The surface this nanobody covers is built mostly from β-strands, with a few adjoining loops, and it mixes acidic side chains with aromatic and aliphatic ones. It belongs to a DUF2283 domain-containing protein from Methanobacterium, and the sequence here may be a single domain of that protein. All structures and binding effects below are model predictions, not laboratory findings.

Target: MVVKEFEIKEHYDPIADSLYIRIIDDYEYLESIDLGENVILDFDKNHVPVALEIVDASRKLNVNPFSLKRIVEVTMQIRIKEETIKLHANLSVPVHNKQLKKPVDITAVNDVDIPQIQTNFATA

Starting nanobody: EVQLVESGGGQVETGGSLRLSCQASGSIFSRLNFAWFRQRPGKEREFVATIKHVRGSTTYGSSVKGRFTISRDNAKSTVYLQMNSLKPEDTAVYYCYASRFELQSWGQGTQVTVSS

Predicted structure:
């Protein structure tokens, strides 16, 4: 299994209530896959996961938009195997003078011909 | 960069219908999330409807649900707002909004006036 590591940045749009996470490097977009649970995954032309969108993010994560604009740290792991795509992410947001970790865990069916890969992502 | 141009505004009588269009420039149209907002006289800008780029998921403000329909045509790079059963309280400047990642763009707005 190929393992890759990327630095990411996040951006929360409170108007659309969408949380975007992408690698900081330039990439050539190929396609998006809907993983369910309000999460969309973007791939580059080499079928490497490079970006993610959480739609209706404040409702999905049960975090107010004020805190989503102030995300401190994001880590994410995406593991693509023959039959499954697994996503695990943690978002650190400030709430009441503490950092709250909000997990996102998705297992989706890999019913497309995508090469097996594990990708680890972290904010700087 | 995306430029948004609204059209289709105008004057219409209560109970009438109007269709707004938002033409987007740029090759990334199919990857953008879109929304319509409006600003009624003396009020703050308020959410009207949104349509996501994946699956075309839509959400509506409570005051327009059942009367307004947002849609998109990726081939024409256009987002629409079909407004039916219009009421005087729908009188506002309507704004198209597009976003993806750091990209955020607003149109300049189109006036809708509903007369009794």
């Amino acid at each position: 299994m190929v393992v890759k590591e990327f630095e990411i940045k996040e951006h929360y749009d409170p108007i659309a209530d969408s949380l975007y996470i992408r690698i900081i490097d330039d990439y050539e977009y190929l396609e998006s896959i809907d993983l369910g649970e309000n999460v969309i995954l973007d791939f580059d032309k080499n079928h490497v996961p490079v970006a993610l969108e959480i739609v209706d993010a404040s409702r999905k994560l049960n975090v107010n938009p004020f805190s989503l604009k102030r995300i401190v740290e994001v880590t994410m792991q995406i593991r693509i195997k023959e039959e499954t795509i697994k996503l695990h992410a943690n978002l650190s947001v400030p709430v009441h003078n503490k950092q709250l970790k909000k997990p996102v865990d998705i297992t989706a069916v890999n019913d497309v011909d995508i090469p097996q890969i594990q990708t680890n992502f972290a904010t700087a | 960069e995306v430029q948004l141009v609204e059209s289709g505004g105008g004057q219409v009588e209560t109970g009438g219908s109007l269709r707004l269009s938002c033409q987007a420039s740029g090759s990334i149209f199919s990857r953008l999330n879109f929304a319509w907002f409006r600003q009624r006289p003396g009020k703050e800008r308020e959410f009207v409807a949104t349509i996501k780029h994946v699956r075309g998921s839509t959400t509506y403000g409570s005051s327009v649900k059942g009367r307004f329909t947002i849609s998109r045509d990726n081939a024409k790079s256009t987002v629409y707002l079909q407004m039916n059963s219009l009421k005087p309280e729908d009188t506002a400047v309507y704004y198209c909004y597009a976003s993806r990642f750091e990209l955020q763009s607003w149109g300049q707005g189109t006036q809708v006036t509903v007369s009794s």

Numbering runs sequentially along each chain and follows no antibody scheme. Target residues are marked as such, and all others are the nanobody's. Each mutant is made from, and compared with, the baseline, meaning the best design so far.

## Positions 55 and 97

What happens when Arg55 goes to Ile and Tyr97 to Leu? Arg55, in CDR2, forms a salt bridge with target Asp34, while Tyr97, in CDR3, hydrogen-bonds to target Asp13 and rests on target Ile15. The mutant ranks lower and cannot be placed reliably on the target. Neither aliphatic side chain can supply the old polar bonds, though either replacement could be responsible.

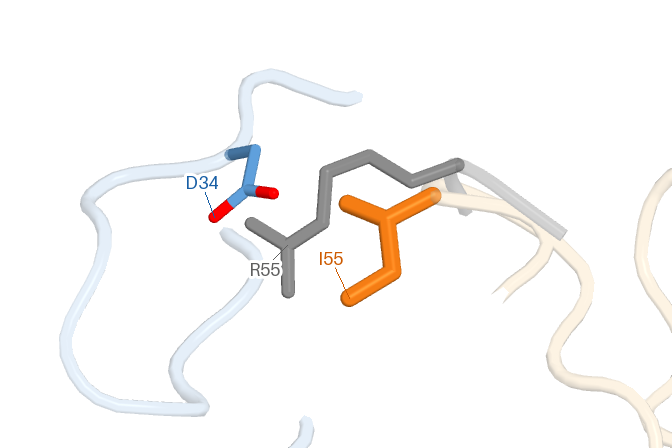
Arg55 to Ile near target Asp34, with the mutant laid onto the earlier pose (old side chain gray, new one orange, target residues blue). These views use one predicted model apiece and draw its polar contacts as dashes; a bond that most other predictions lack is treated as absent in the text.

## Positions 99 and 104

How do Ser99 to Asn and Gln104 to Gly affect CDR3? Ser99 hydrogen-bonds to target Asp13 and Tyr20, and Gln104 to target His11. Predicted affinity is about the same. Asn99 keeps the bond to target Tyr20 and Gly104 makes no lasting contact, so the lost bonds seem to contribute little here.

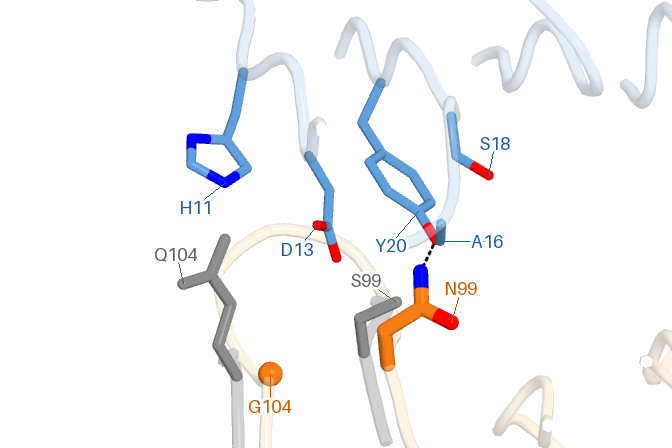
Ser99 to Asn and Gln104 to Gly, with target His11, Asp13 and Tyr20.

## Positions 99 and 101

What about Ser99 to Phe with Phe101 to Gly? Ser99 has its bonds to target Asp13 and Tyr20. Phe101 lies against target Tyr20, Arg22 and Ala51, and its backbone hydrogen-bonds to target His11. The calculation favors the pair, which becomes the baseline. Phe99 settles on target Ala16 and Ser18, while Gly101 only grazes target His11 and Tyr20. A ring may fit better over those small residues, but the two effects cannot be separated.

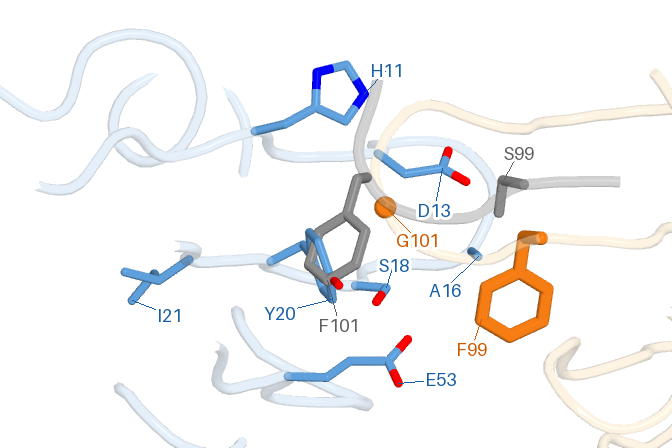
Ser99 to Phe and Phe101 to Gly, with target His11, Ala16, Ser18 and Tyr20.

## Position 97

What does Tyr97 to His do? The tyrosine bonds to target Asp13 and now touches both target Ile15 and Ala16. The replacement is predicted to impair binding. His97 finds no stable partner and the nanobody shifts: Phe99 leaves target Ser18, and framework Trp106 leaves target Ile15. New contacts, from His53 to target Glu53, Arg100 to target Tyr20 and Glu102 to target Lys9, do not compensate. Histidine is probably too short to do tyrosine's job.

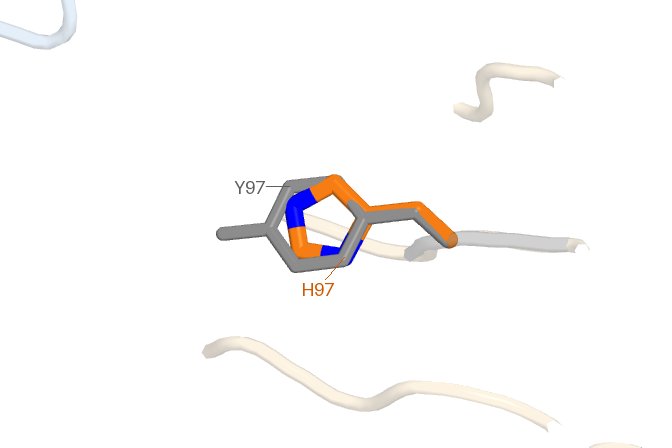
Tyr97 to His, with the earlier binder laid onto the new pose.

## Position 100

How does Arg100 to Gly fare? This CDR3 arginine forms salt bridges with target Asp42 and Glu53. The ranking hardly moves, and the baseline stays. Gly100 only brushes target Glu53, while Glu102 gains a salt bridge with target Lys9, which may offset the loss.

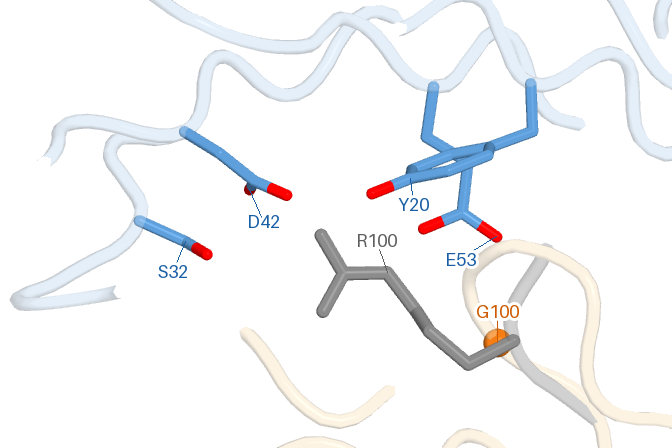
Arg100 to Gly, with target Tyr20, Asp42 and Glu53.

## Position 100 again

And Arg100 to Asn? The same salt bridges to target Asp42 and Glu53 are at stake. This mutant is disfavored by the calculation, and no trustworthy pose emerges. Lost charge alone cannot explain that, since glycine is tolerated. Perhaps glycine lets the loop adjust in a way asparagine does not.

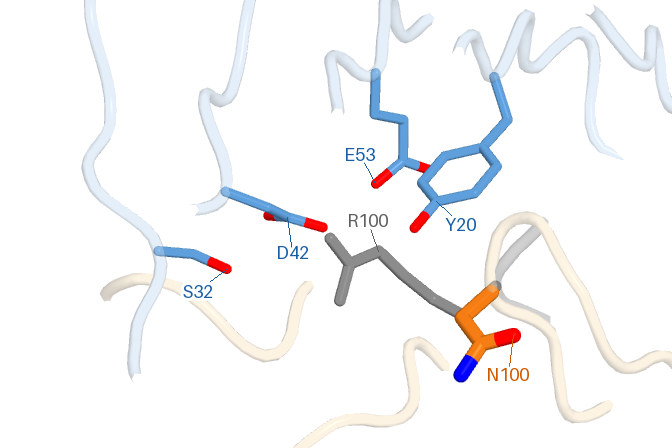
Arg100 to Asn, with target Tyr20, Asp42 and Glu53.

## Position 52

What comes of Lys52 to Arg in CDR2? The lysine lies against target Ile40 and Val55. Predicted affinity is far higher, and Arg52 joins the baseline. It keeps only the contact with target Val55, but neighboring His53 now touches and hydrogen-bonds to target Ser32. The larger side chain may seat the loop better, although these contacts do not fully explain so large a gain.

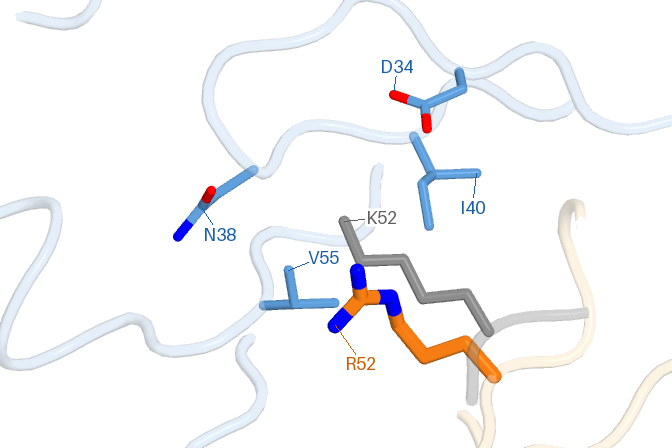
Lys52 to Arg, with target Asp34, Ile40 and Val55.

## Positions 97 and 101

What follows from Tyr97 to Ile with Gly101 to Ser? Tyr97 engages target Asp13 and Ile15, and Gly101 skims target His11 and Tyr20. The mutant ranks far lower, with no dependable placement. Isoleucine cannot hydrogen-bond to the aspartate, a plausible cause, though the serine may contribute.

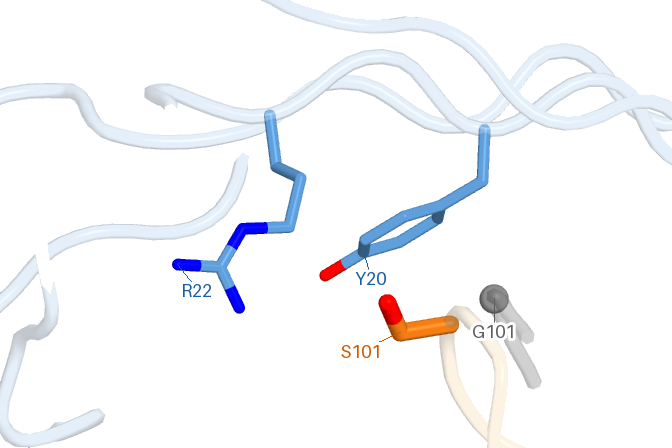
Gly101 to Ser, with target Tyr20 and Arg22.

## Positions 99 and 103

Do Phe99 to Tyr and Leu103 to Ile make a difference? Phe99 covers target Ala16 and Ser18, while Leu103 has no regular partner. Together they are predicted to improve binding, and both are carried forward. Tyr99 covers the same residues and Ile103 stays uninvolved, so the contacts leave the gain unexplained. The added hydroxyl may suit the polar surroundings, but neither replacement is tested alone.

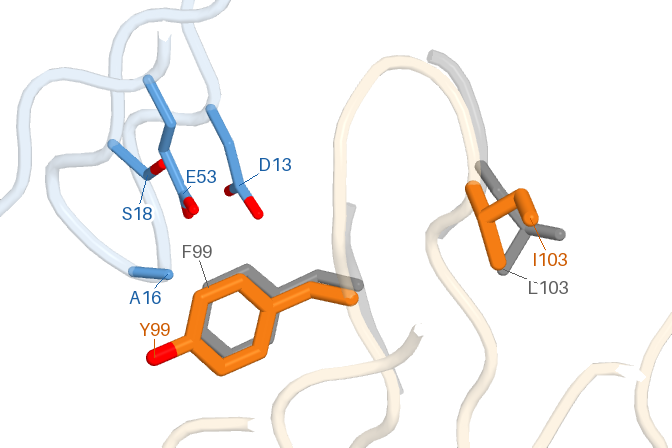
Phe99 to Tyr and Leu103 to Ile, with target Asp13, Ala16 and Ser18.

## Positions 55 and 57

How does CDR2 respond to Arg55 to Asn and Ser57 to Glu? By now Arg55 only grazes target Asp34, and Ser57 has no consistent contact. Predicted binding is essentially unchanged, so neither is kept. Asn55 remains marginal, and Glu57 brings a negative charge near target Asp34. Solvent may screen the repulsion at this edge.

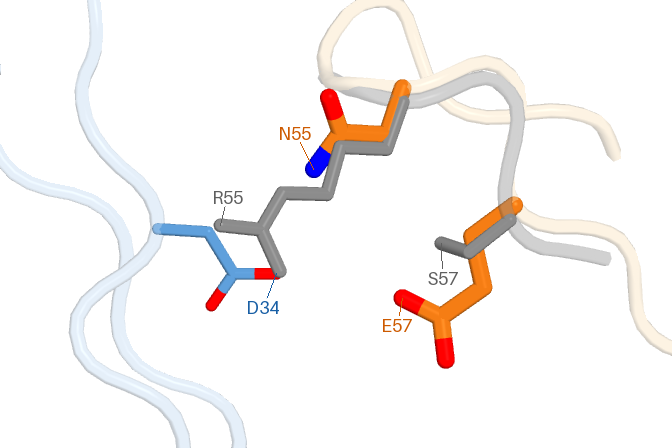
Arg55 to Asn and Ser57 to Glu, with target Asp34.

## Positions 97 and 101 again

What if Tyr97 to Ile is paired with Gly101 to Tyr? Tyr97 still meets target Asp13 and Ile15, and Gly101 lightly touches target His11 and Tyr20. The calculation strongly disfavors this mutant and yields no convincing pose. Both Ile97 mutants fare alike, which points toward the lost tyrosine, although both also remove the flexible glycine.

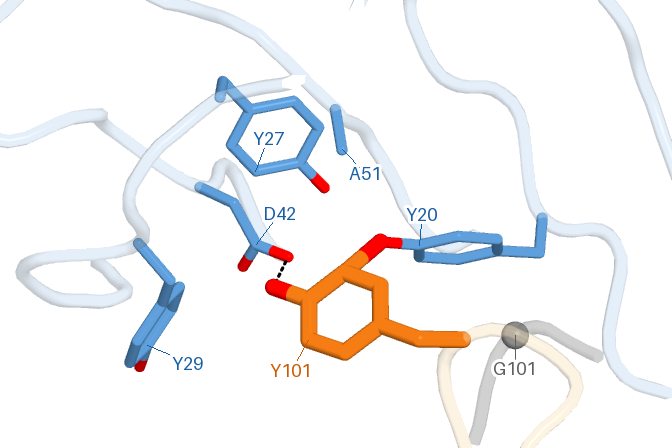
Gly101 to Tyr, with target Tyr20, Tyr29 and Asp42.

## Positions 34 and 55

What is the effect of Phe34 to Val with Arg55 to Asn? Phe34, in CDR1, makes no sustained target contact, and Arg55 brushes target Asp34. The mutant ranks about level with the baseline, which stands. Val34 and Asn55 are just as peripheral, probably explaining the tie, although Tyr97 now also leans on target Asp13.

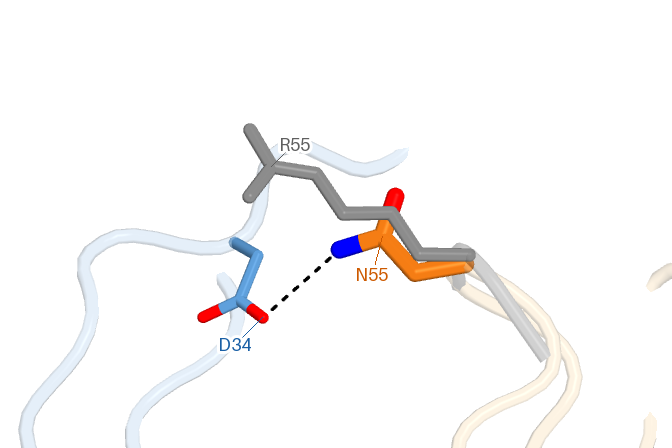
Arg55 to Asn, with target Asp34.

## Position 28

Does Ile28 to Asn register? This CDR1 isoleucine has no persistent contact with the target. Predicted affinity holds steady, and the replacement is not kept. Asn28 is equally detached, so polarity here seems to matter little.

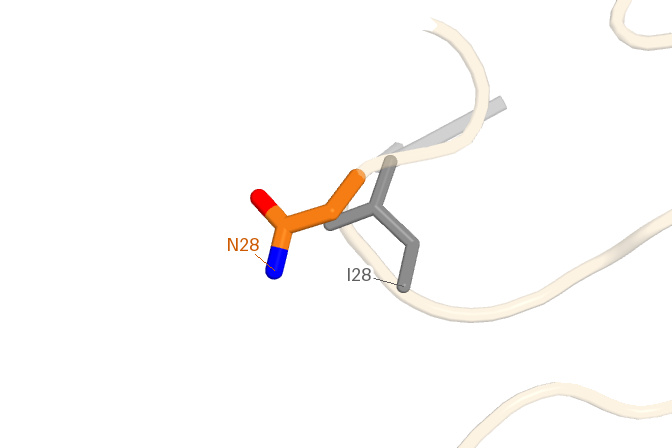
A close view of Ile28 to Asn.

## Position 55

What does Arg55 to Asn do alone? The arginine has only its glancing contact with target Asp34. The calculation shows no real preference, leaving the baseline in place. Asn55 makes the same faint contact, suggesting that this design does not need a positive charge here.

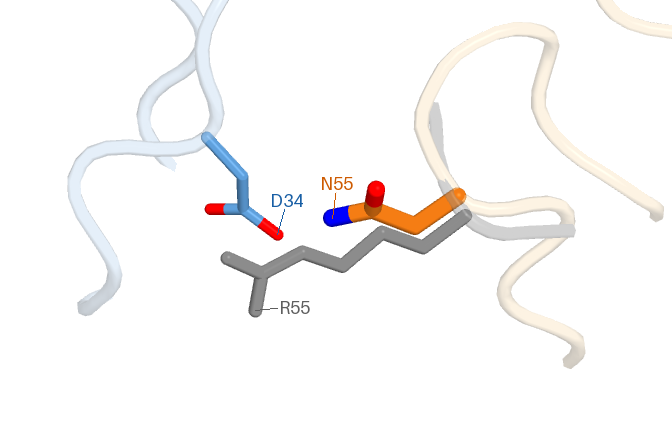
Arg55 to Asn on its own, with target Asp34.

## Positions 31 and 104

How do Arg31 to Gly and Gln104 to Tyr turn out? Arg31, in CDR1, rests on target Tyr29, and Gln104 now touches and hydrogen-bonds to target Asp13. Predicted affinity is far lower. Gly31 scarcely reaches target Tyr29, and Tyr104 holds no stable contact. Either loss could matter. The earlier tolerance of Gly104 does not settle it, because the glutamine then had a different partner.

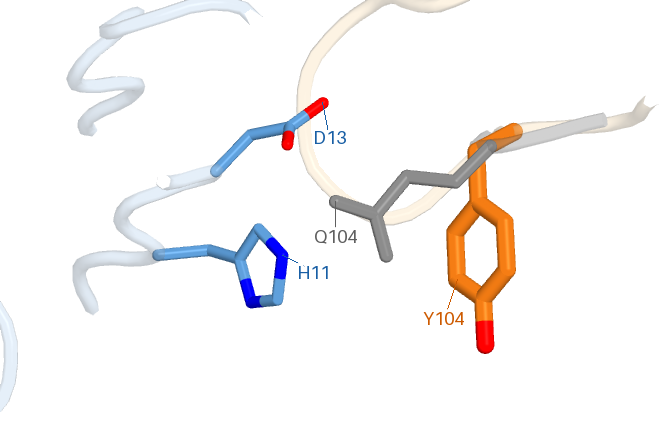
Gln104 to Tyr, with target His11 and Asp13.

## Position 99

What does Tyr99 to Lys bring? The ring sits on target Ala16 and Ser18. The replacement is predicted to impair binding severely, and the pose becomes uncertain. Serine, asparagine and both rings are accommodated here in various backgrounds, so the likely trouble is a long, charged chain confined against small, uncharged residues.

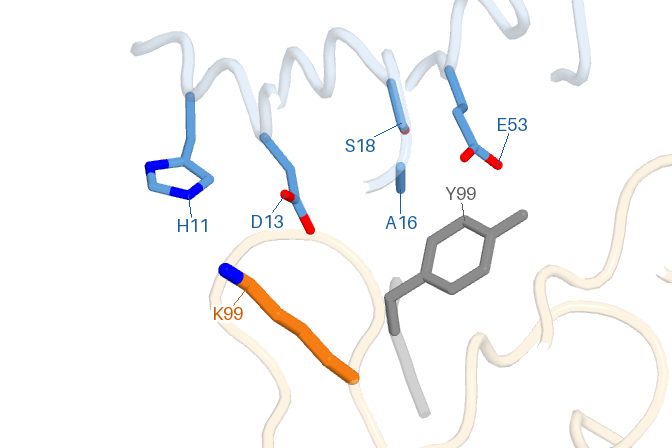
Tyr99 to Lys, with target Asp13, Ala16 and Ser18.

## The resulting design

The best design carries Lys52 to Arg, Ser99 to Tyr, Phe101 to Gly and Leu103 to Ile. It ranks far higher than the start, and its predicted interface is moderately confident.

Final nanobody: EVQLVESGGGQVETGGSLRLSCQASGSIFSRLNFAWFRQRPGKEREFVATIRHVRGSTTYGSSVKGRFTISRDNAKSTVYLQMNSLKPEDTAVYYCYAYRGEIQSWGQGTQVTVSS

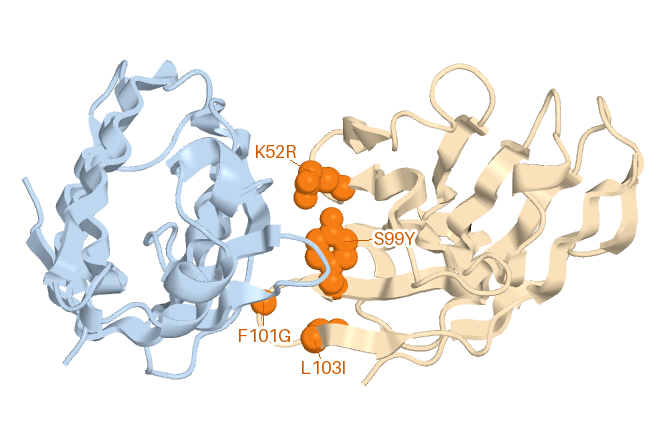
The whole final complex, with the target pale blue, the nanobody pale orange and the side chains that differ from the start as orange spheres.

The predictions favor a binder that grips target Asp13 and Ile15 with Tyr97, whose hydroxyl serves the acid and whose ring serves the aliphatic side chain. Gln104 also bonds to target Asp13, and framework Phe37 and Trp106 flank target Ile15. Over target Ala16 and Ser18, the favored designs place a ring at 99, with Tyr in the best, accompanied by Gly101 and Ile103.

In CDR2, Arg52 against target Val55 is the clearest single predicted gain, and it comes with His53 bonding to target Ser32. Arg100 complements target Asp42 and Glu53, though glycine is tolerated there. Positions 28, 34, 55 and 57 accept the polar or smaller residues tried in the later baseline.

The calculations argue against replacing Tyr97, against Lys at 99 or Asn at 100, and against combining Gly31 with Tyr104.